# Shaping a nanobody against a PadR-family regulator

Our target is a transcriptional regulator of the PadR family, from Actinomycetes. The site we are looking at combines several helices and their connecting loops with a pair of strands and the N-terminal tail.

Here is the target: MSGRKDIVVAENAGGMLTQLRKGVLEYCVLRHLDDKPAYGLELANLLSDQGLIAHGGSLYPLLTRLRTQGLVETFWEESESGPPRRYYRQTAEGHTALRKFCTEWRDFTSKVDKLMEGIAS

And here is our starting binder, a nanobody: EVQLQASGGGLVQAGGSLRLSCAASGSDFLINSMAWYRQSPGKERELVAKSSDELIAYADSVKGRFTISNDAAKNTVDLQMNSLKPEDTAVYYCNAVFYLVGAEEEPPYDVWGQGTQVTVSS

A model of the two together, with the target as the first chain:
């Protein structure tokens, strides 16, 4: 795959995949935080490596929403080679929200998949 | 401090092509979006194309002729301009919206390039 860059798609009203991603990305962040706390740059890299975001700065509005909703909280940790790092961790509410999402997501996708059975491409 | 370096403008005959490029540089920043705007004499600056994770958008007047692409790892955005018309004559400006690492409580910042002239002769 020689020289391929990010694919440019012209969308004026937001695409279907973009809207589906919006509803899911916050829970993908919560999933990563379920294992251990992480700082913003680390989360941006993880989501980018998984193809869930292309621009690292797209994470920051998500983190702000999660904090405002009480699903994550932050703490500061010293860094030897730069400014202190702001780490994010899941709250109890975030832990509960993630589990509820997983249950509802499984149920929703199962119903949609059944409805979509047999559609020819 | 984040700075934008743009290149690729010039003079071209109608029907021709040009490719503009813009690179963001600086320390400890994360790009949210990059865009191209243009301004003709006597007119307001208008969006030409924008690239972000949420959308890629074009002005109606350039759809099908211009293509925006980015390399997020290099913080660059390109604008491929095909089938150029005299009406595309303008100064083209790149714009980037970004966050500073460690300043998550602050709203995002934006920065503009100096502009590059594109002239399409008939």
């Amino acid at each position: 795959m020689s020289g391929r860059k990010d694919i440019v798609v012209a969308e004026n009203a937001g695409g279907m995949l973009t809207q589906l991603r919006k509803g899911v990305l916050e829970y993908c962040v919560l999933r990563h935080l379920d294992d251990k706390p992480a700082y913003g740059l680390e989360l941006a890299n993880l989501l980018s490596d998984q193809g869930l975001i292309a621009h690292g700065g797209s994470l920051y509005p998500l983190l702000t929403r999660l904090r405002t909703q009480g699903l994550v909280e932050t703490f500061w940790e010293e860094s030897e080679s730069g400014p202190p790092r702001r780490y994010y961790r899941q709250t109890a509410e975030g832990h509960t929200a993630l589990r509820k999402f997983c249950t509802e997501w499984r149920d929703f996708t199962s119903k949609v998949d059944k409805l979509m059975e047999g559609i020819a491409s | 401090e984040v700075q934008l370096q743009a290149s690729g403008g010039g003079l071209v005959q109608a029907g021709g092509s040009l490719r503009l490029s813009c690179a963001a540089s600086g320390s400890d920043f994360l790009i949210n979006s990059m865009a191209w705007y243009r301004q003709s004499p006597g007119k307001e600056r208008e969006l030409v194309a924008k690239s972000s994770d949420e959308l890629i958008a074009y002005a109606d007047s350039v759809k099908g002729r211009f293509t925006i692409s980015n390399d997020a790892a290099k913080n660059t955005v390109d604008l491929q301009m095909n089938s150029l018309k005299p009406e595309d004559t303008a100064v083209y400006y790149c714009n980037a919206v970004f966050y500073l690492v460690g300043a998550e409580e602050e709203p995002p910042y934006d920065v503009w390039g100096q502009g590059t002239q594109v002239t399409v002769s008939s």

We number residues sequentially along each chain, without an antibody numbering scheme. Every structure and binding effect here is a computed estimate that experiments would have to confirm. Each candidate makes one or more swaps in the best design so far, which we call the template.

## 1. Y99K

We begin in the binder's CDR3, trading an aromatic ring for a flexible, positively charged side chain. The starting design has no reliable placement on the target, so we cannot say what Tyr99 touches. The swap is predicted to be harmful. The candidate has no reliable placement either, which leaves us no contacts to explain why.

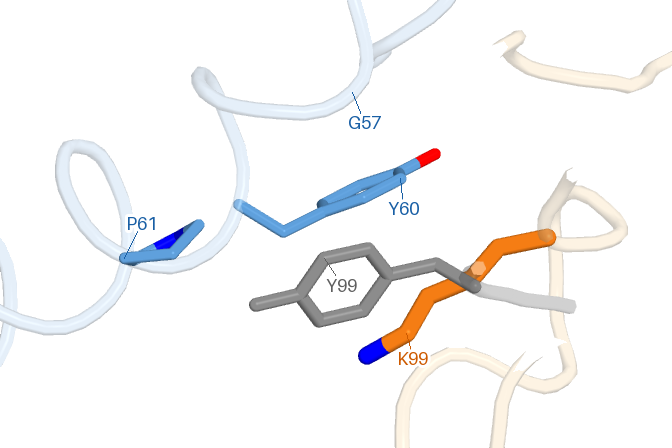
Y99K near target Gly57, Tyr60 and Pro61, with the old side chain in gray, the new one in orange and target residues in blue. Only one of the repeated predictions is pictured each time, with dashes for its possible hydrogen bonds; the text follows the consensus of the predictions, so the two can differ.

## 2. G102S

Staying in CDR3, we give Gly102, whose partners are unknown, a small hydroxyl-bearing side chain. This candidate scores below the template. Serine restricts the backbone more than glycine does, but with the pose unresolved, we cannot tell whether that matters.

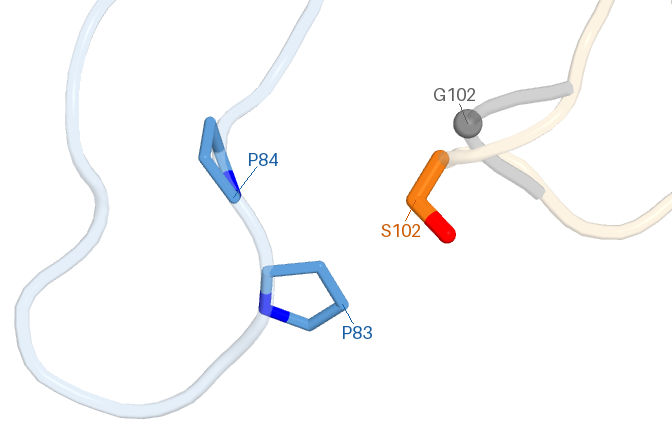
G102S beside target Pro83 and Pro84.

## 3. L30Y

Now to CDR1, where Leu30, also without known partners, becomes a larger, aromatic tyrosine. By the model, the result is less likely to bind. Its position on the target stays uncertain, so blaming the added bulk would be a guess.

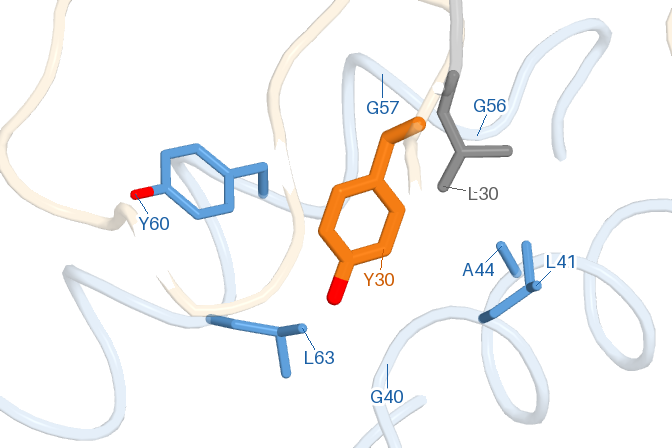
L30Y among target residues including Leu41, Gly56 and Tyr60.

## 4. S51Y, D53E and I56V

Here CDR2 receives a ring at 51, a longer acid at 53 and a smaller branched side chain at 56. Together, the swaps are expected to reduce affinity. Neither design docks convincingly, and we cannot separate the three effects.

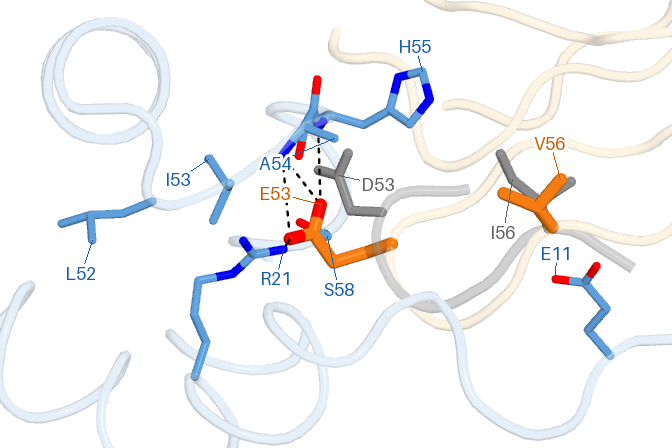
D53E and I56V with target residues including Arg21, Ala54, His55 and Ser58.

## 5. I31P and D53E

The longer acid in CDR2 now comes with a proline in place of CDR1's Ile31. The pair scores below the template, again without a trustworthy pose. Proline removes a backbone hydrogen-bond donor, a possible cost that this pair does not isolate.

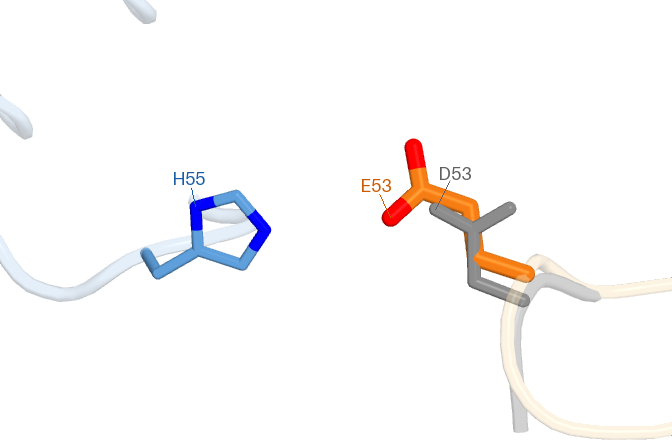
D53E near target His55, with the old binder laid onto the new pose.

## 6. I31A and Y99F

These two swaps trim the binder: Ile31 in CDR1 shrinks to alanine, and Tyr99 in CDR3 gives up its hydroxyl. The combination is predicted to be harmful. We have no dependable interface before or after, so the cause stays open.

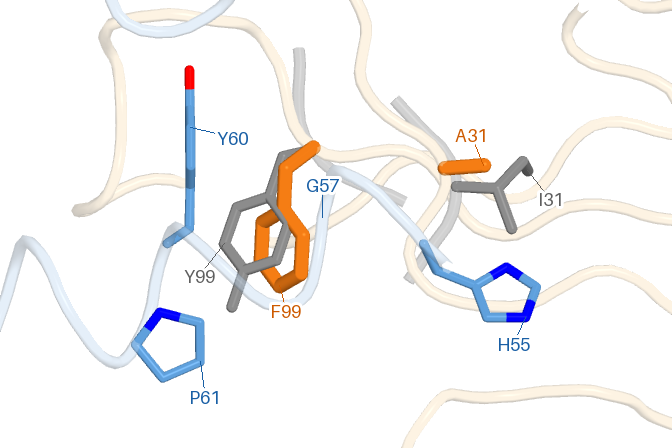
Y99F and I31A with target His55, Gly57, Tyr60 and Pro61.

## 7. I31M

What about changing Ile31 alone? Methionine keeps this CDR1 position hydrophobic while making it unbranched and more flexible. The model finds this candidate less likely to bind, and offers no settled pose to tell us why.

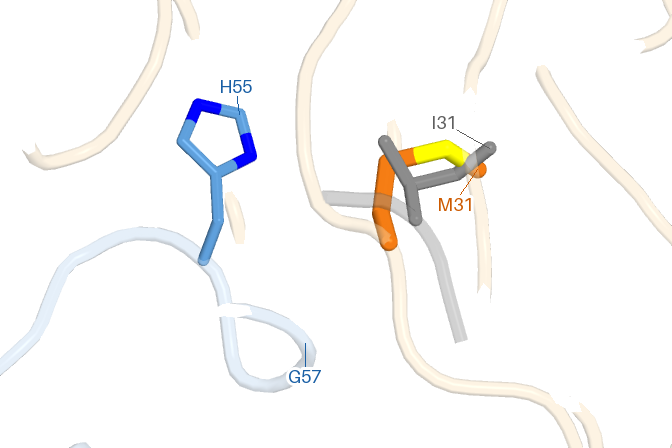
I31M beside target His55 and Gly57.

## 8. N32G, S52P and E54N

Next, glycine loosens CDR1 at 32, while CDR2 takes a rigid proline at 52 and a neutral amide at 54. We get a candidate that scores below the template. Its contacts are as uncertain as those of the starting design, which remains our template.

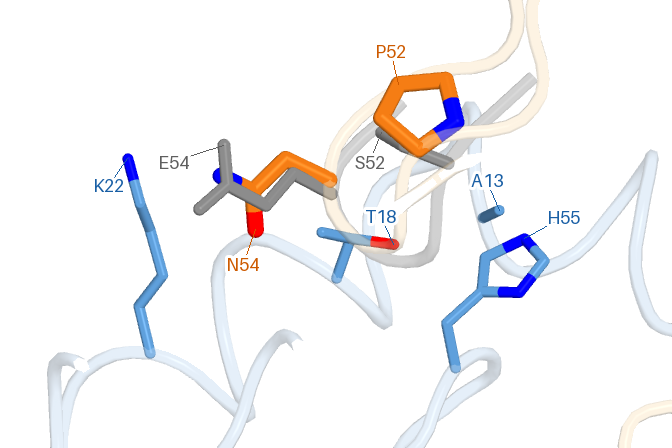
E54N and S52P with target Ala13, Thr18, Lys22 and His55.

## 9. D28G and L55E

This candidate removes an acid from CDR1 and puts one in place of a CDR2 leucine. Neither old residue has contacts we can trust. The pair is predicted to be helpful, and both swaps enter the template.

We now have a credible pose, yet neither Gly28 nor Glu55 holds a steady contact with the target. The effect may be indirect, through loop shape or the distribution of charge, and we cannot credit either swap alone.

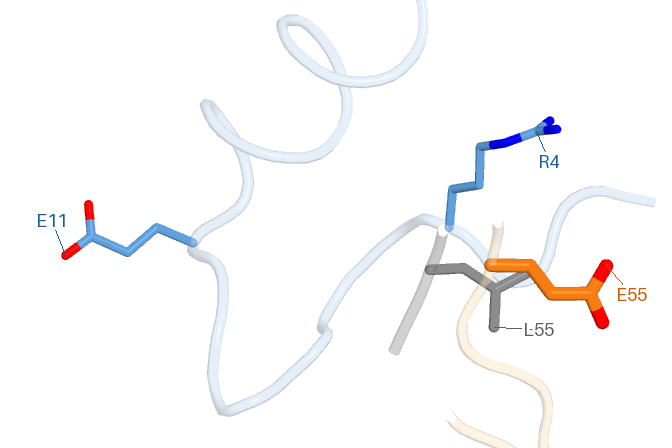
L55E with target Arg4 and Glu11.

## 10. N32Y

In the new template, CDR1's Asn32 hydrogen-bonds to the backbone of target Gly57. Replacing it with tyrosine is expected to enhance affinity, and we carry the swap forward.

The hydrogen bond goes, but Tyr32 lies against target Gly57, Ser58 and Pro61. Small residues and a proline offer a surface that a flat ring can cover, and that broader packing probably outweighs the lost bond. Because this swap comes alone, we can assign the gain to it.

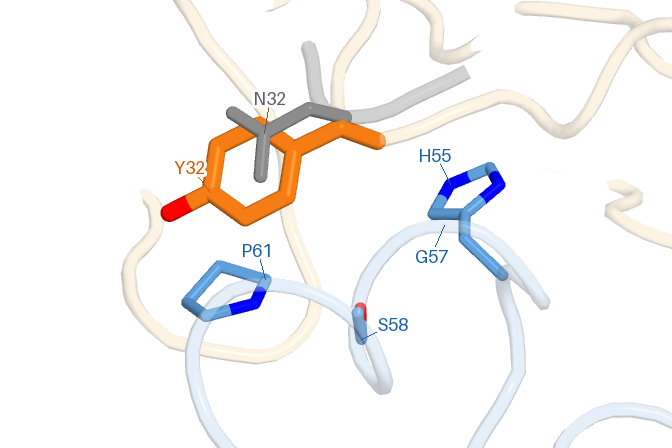
N32Y with target His55, Gly57, Ser58 and Pro61.

## 11. S51L, A59Y and V101M

Three side chains grow here. In CDR2, Ser51 grazes target His55 and Ala59 has no steady partner. In CDR3, Val101 just reaches target Leu41 and Tyr60. The candidate is less likely to bind, by the model.

Met101 does settle against Leu41, while Leu51 still only grazes His55 and Tyr59 finds no lasting contact. Elsewhere, binder Lys63 picks up target Val9, but binder Leu30, Ala72 and Glu105 lose their packing against target Leu41, His55 and Arg86, respectively. Perhaps methionine competes with Leu30 for the same surface. Notice that new contacts can arrive at the expense of existing ones.

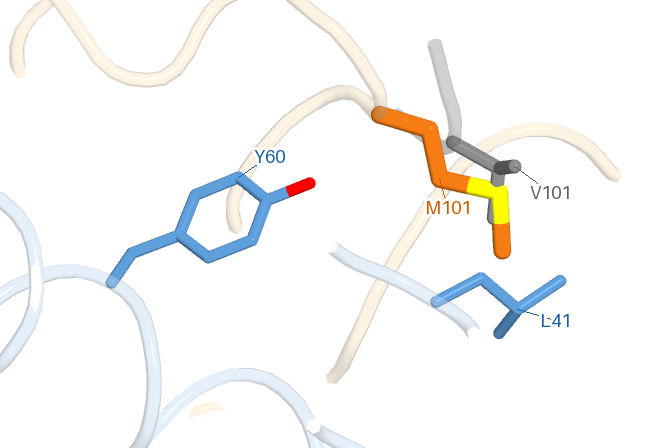
V101M beside target Leu41 and Tyr60.

## 12. Y58D and Y99G

Now we replace two binder tyrosines. Tyr58 in CDR2 brushes target Val9, and Tyr99 in CDR3 rests on target Gly57, Tyr60 and Pro61. This candidate scores far below the template and no longer has a reliable pose.

Losing the Tyr99 ring is the natural suspect, since glycine has no side chain to cover that helix surface. Still, the new charge at binder position 58 could contribute.

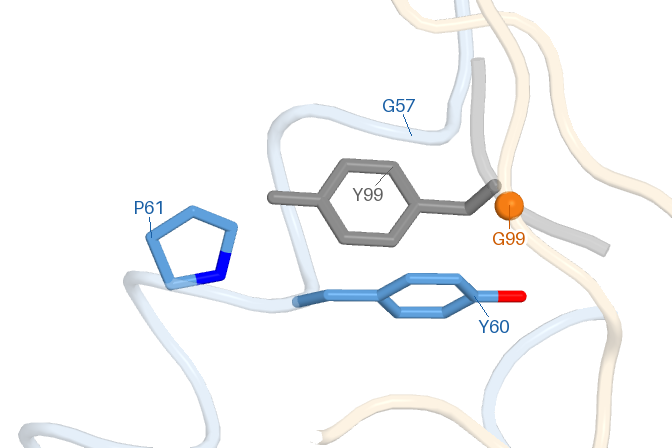
Y99G with target Gly57, Tyr60 and Pro61.

## 13. Y32D and A103S

CDR1's Tyr32, which covers target Gly57, Ser58 and Pro61, becomes aspartate. CDR3's Ala103, with no steady partner, becomes serine. The pair is expected to reduce affinity sharply.

The model can no longer place the binder with confidence. A short, charged side chain is probably a poor substitute for a ring on this uncharged patch. That agrees with candidate 10, although we cannot rule out a role for A103S.

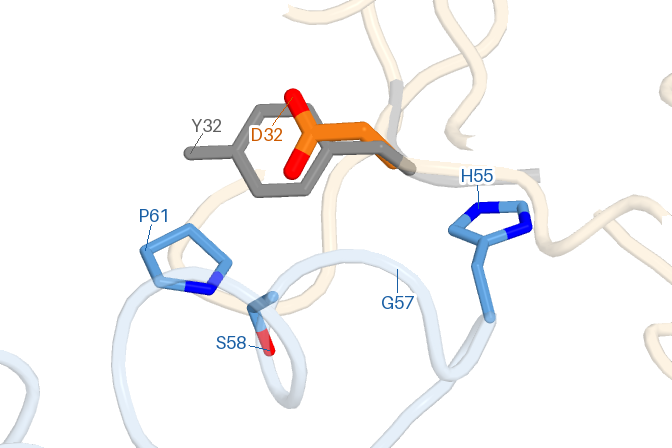
Y32D with target His55, Gly57, Ser58 and Pro61.

## 14. A57I, G102N and P107V

Binder Ala57 in CDR2 and Pro107 in CDR3 make no consistent target contact, while Gly102 lightly touches target Tyr60. Swapping all three makes the design much more likely to bind, by the model, and it becomes the template.

Asn102 hydrogen-bonds to the backbone of target Pro84, while Ile57 and Val107 merely skim target Ala10 and Arg4, respectively. But the pose also shifts, and the CDR3 glutamates change jobs. Glu104 leaves target Tyr60 and makes a backbone hydrogen bond with target Arg86. Glu105 gives up its packing and salt bridge with Arg86. Glu106 now lies against Tyr60 and forms a salt bridge with target Arg67.

The gain plausibly comes from reseating the loop, since replacing a glycine and a proline changes the shapes a backbone can adopt. No single swap can claim it.

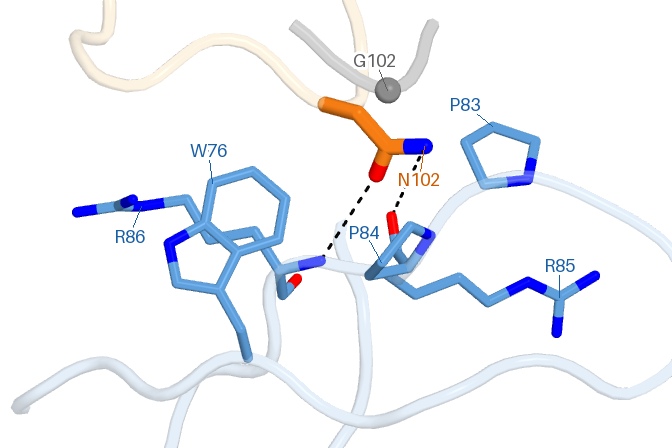
G102N with target Trp76, Pro83, Pro84, Arg85 and Arg86.

## 15. D53Y, I57L and Y109F

CDR2's Asp53 nestles against target Ala54, His55 and Ser58, hydrogen-bonding to the backbone of the first two and to Ser58. Binder Ile57 skims target Ala10, and CDR3's Tyr109 rests on target Gly3. Changing these three is predicted to be very harmful.

Tyr53 contacts target Leu25 and Ser58 but makes none of those hydrogen bonds. Leu57 has no steady partner, and Phe109 moves to target Ser2. Binder Ile31 also loses His55, and framework Ala72 loses both Ala54 and His55. A bulky ring at 53 probably disrupts a snug polar fit, though the other swaps may share the blame.

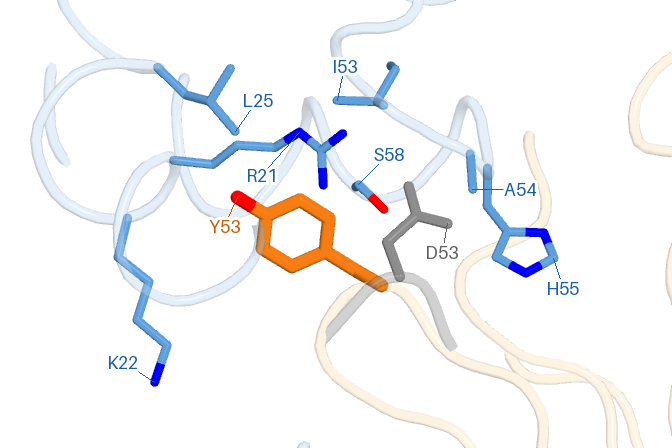
D53Y among target residues including Leu25, Ala54, His55 and Ser58.

## 16. S52K and E106R

Both swaps introduce positive charge. Ser52 in CDR2 only brushes target His55. Glu106 in CDR3 lies against target Tyr60, pairs with Arg67 and hydrogen-bonds to Tyr88. By the model, this candidate is far less likely to bind.

No dependable pose remains. Arginine at 106 would replace a salt bridge with repulsion from target Arg67, which is a likely explanation, but the long lysine at 52 could also interfere.

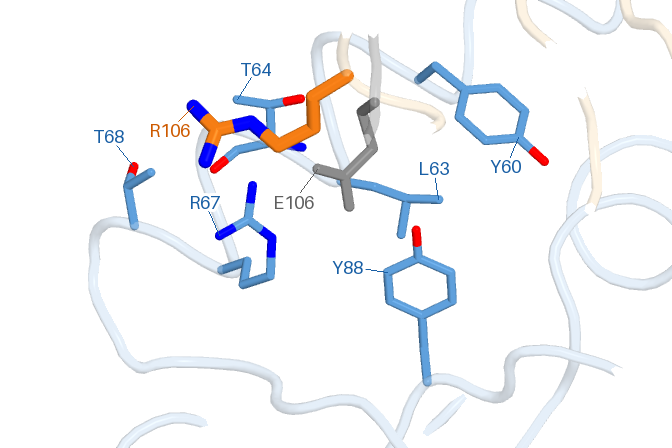
E106R near target Tyr60, Arg67 and Tyr88, with the variant laid onto the earlier design's pose.

## 17. D53S

We return to binder Asp53, with its packing and hydrogen bonds at target Ala54, His55 and Ser58, and change it alone to a smaller, neutral serine. The candidate scores far below the template.

Serine still hydrogen-bonds to all three residues, but it packs only against Ala54, and framework Ala72 loses its hold on target Ala54 and His55. So keeping the hydrogen-bond partners is not enough. Aspartate's size, its charge or both appear to matter for seating this part of the binder.

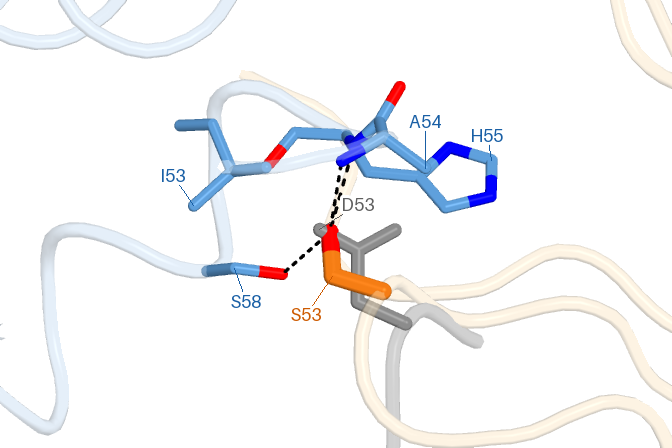
D53S with target Ile53, Ala54, His55 and Ser58.

## What this target wants

Our best design is candidate 14, which carries D28G, N32Y, L55E, A57I, G102N and P107V. It scores far above the start, and its interface is confidently predicted.

Here is its sequence: EVQLQASGGGLVQAGGSLRLSCAASGSGFLIYSMAWYRQSPGKERELVAKSSDEEIIYADSVKGRFTISNDAAKNTVDLQMNSLKPEDTAVYYCNAVFYLVNAEEEVPYDVWGQGTQVTVSS

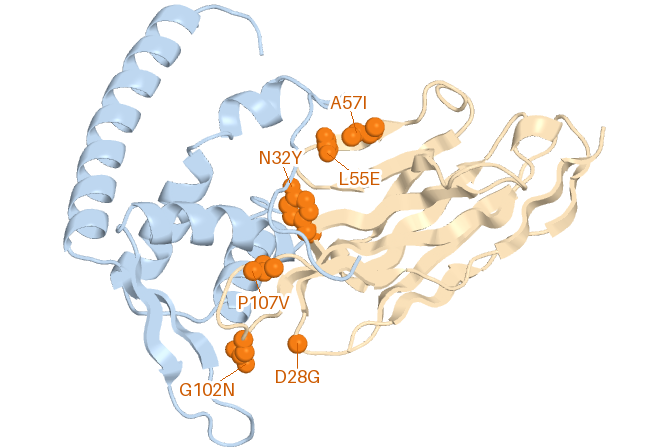
The final complex, with the target in pale blue, the binder in pale orange and side chains that differ from the start as orange spheres.

So what do the predictions favor? First, they favor aromatic cover for the target helix running through Gly57, Ser58, Tyr60 and Pro61. Binder Tyr32 and Tyr99 provide it, and Tyr32 also reaches target Ile7. Beside them, binder Leu30 adds hydrophobic contact with target Leu41, Gly56 and Tyr60, while Ile31 rests on target His55 and bonds backbone to backbone with Gly57.

Second, they favor aspartate at binder position 53, fitted against target Ala54, His55 and Ser58, with the small framework Ala72 alongside.

Third, they favor a CDR3 that presents an acid, Glu106, to target Arg67 and Tyr88, while Asn102 and Glu104 make backbone-mediated hydrogen bonds with target Pro84 and Arg86. On the target's tail, binder Pro108 meets Lys5 and Ile7, and Tyr109 meets Gly3.

The evidence is cleanest for binder positions 32 and 53, where single swaps can be read against a defined pose. For the rest, we lean on grouped swaps and modelled contacts. With that caution, the predictions argue against stripping the rings from 32 or 99, putting a bulky ring or a small neutral residue at 53, reversing the charge at 106, or adding bulk that displaces contacts the binder already makes.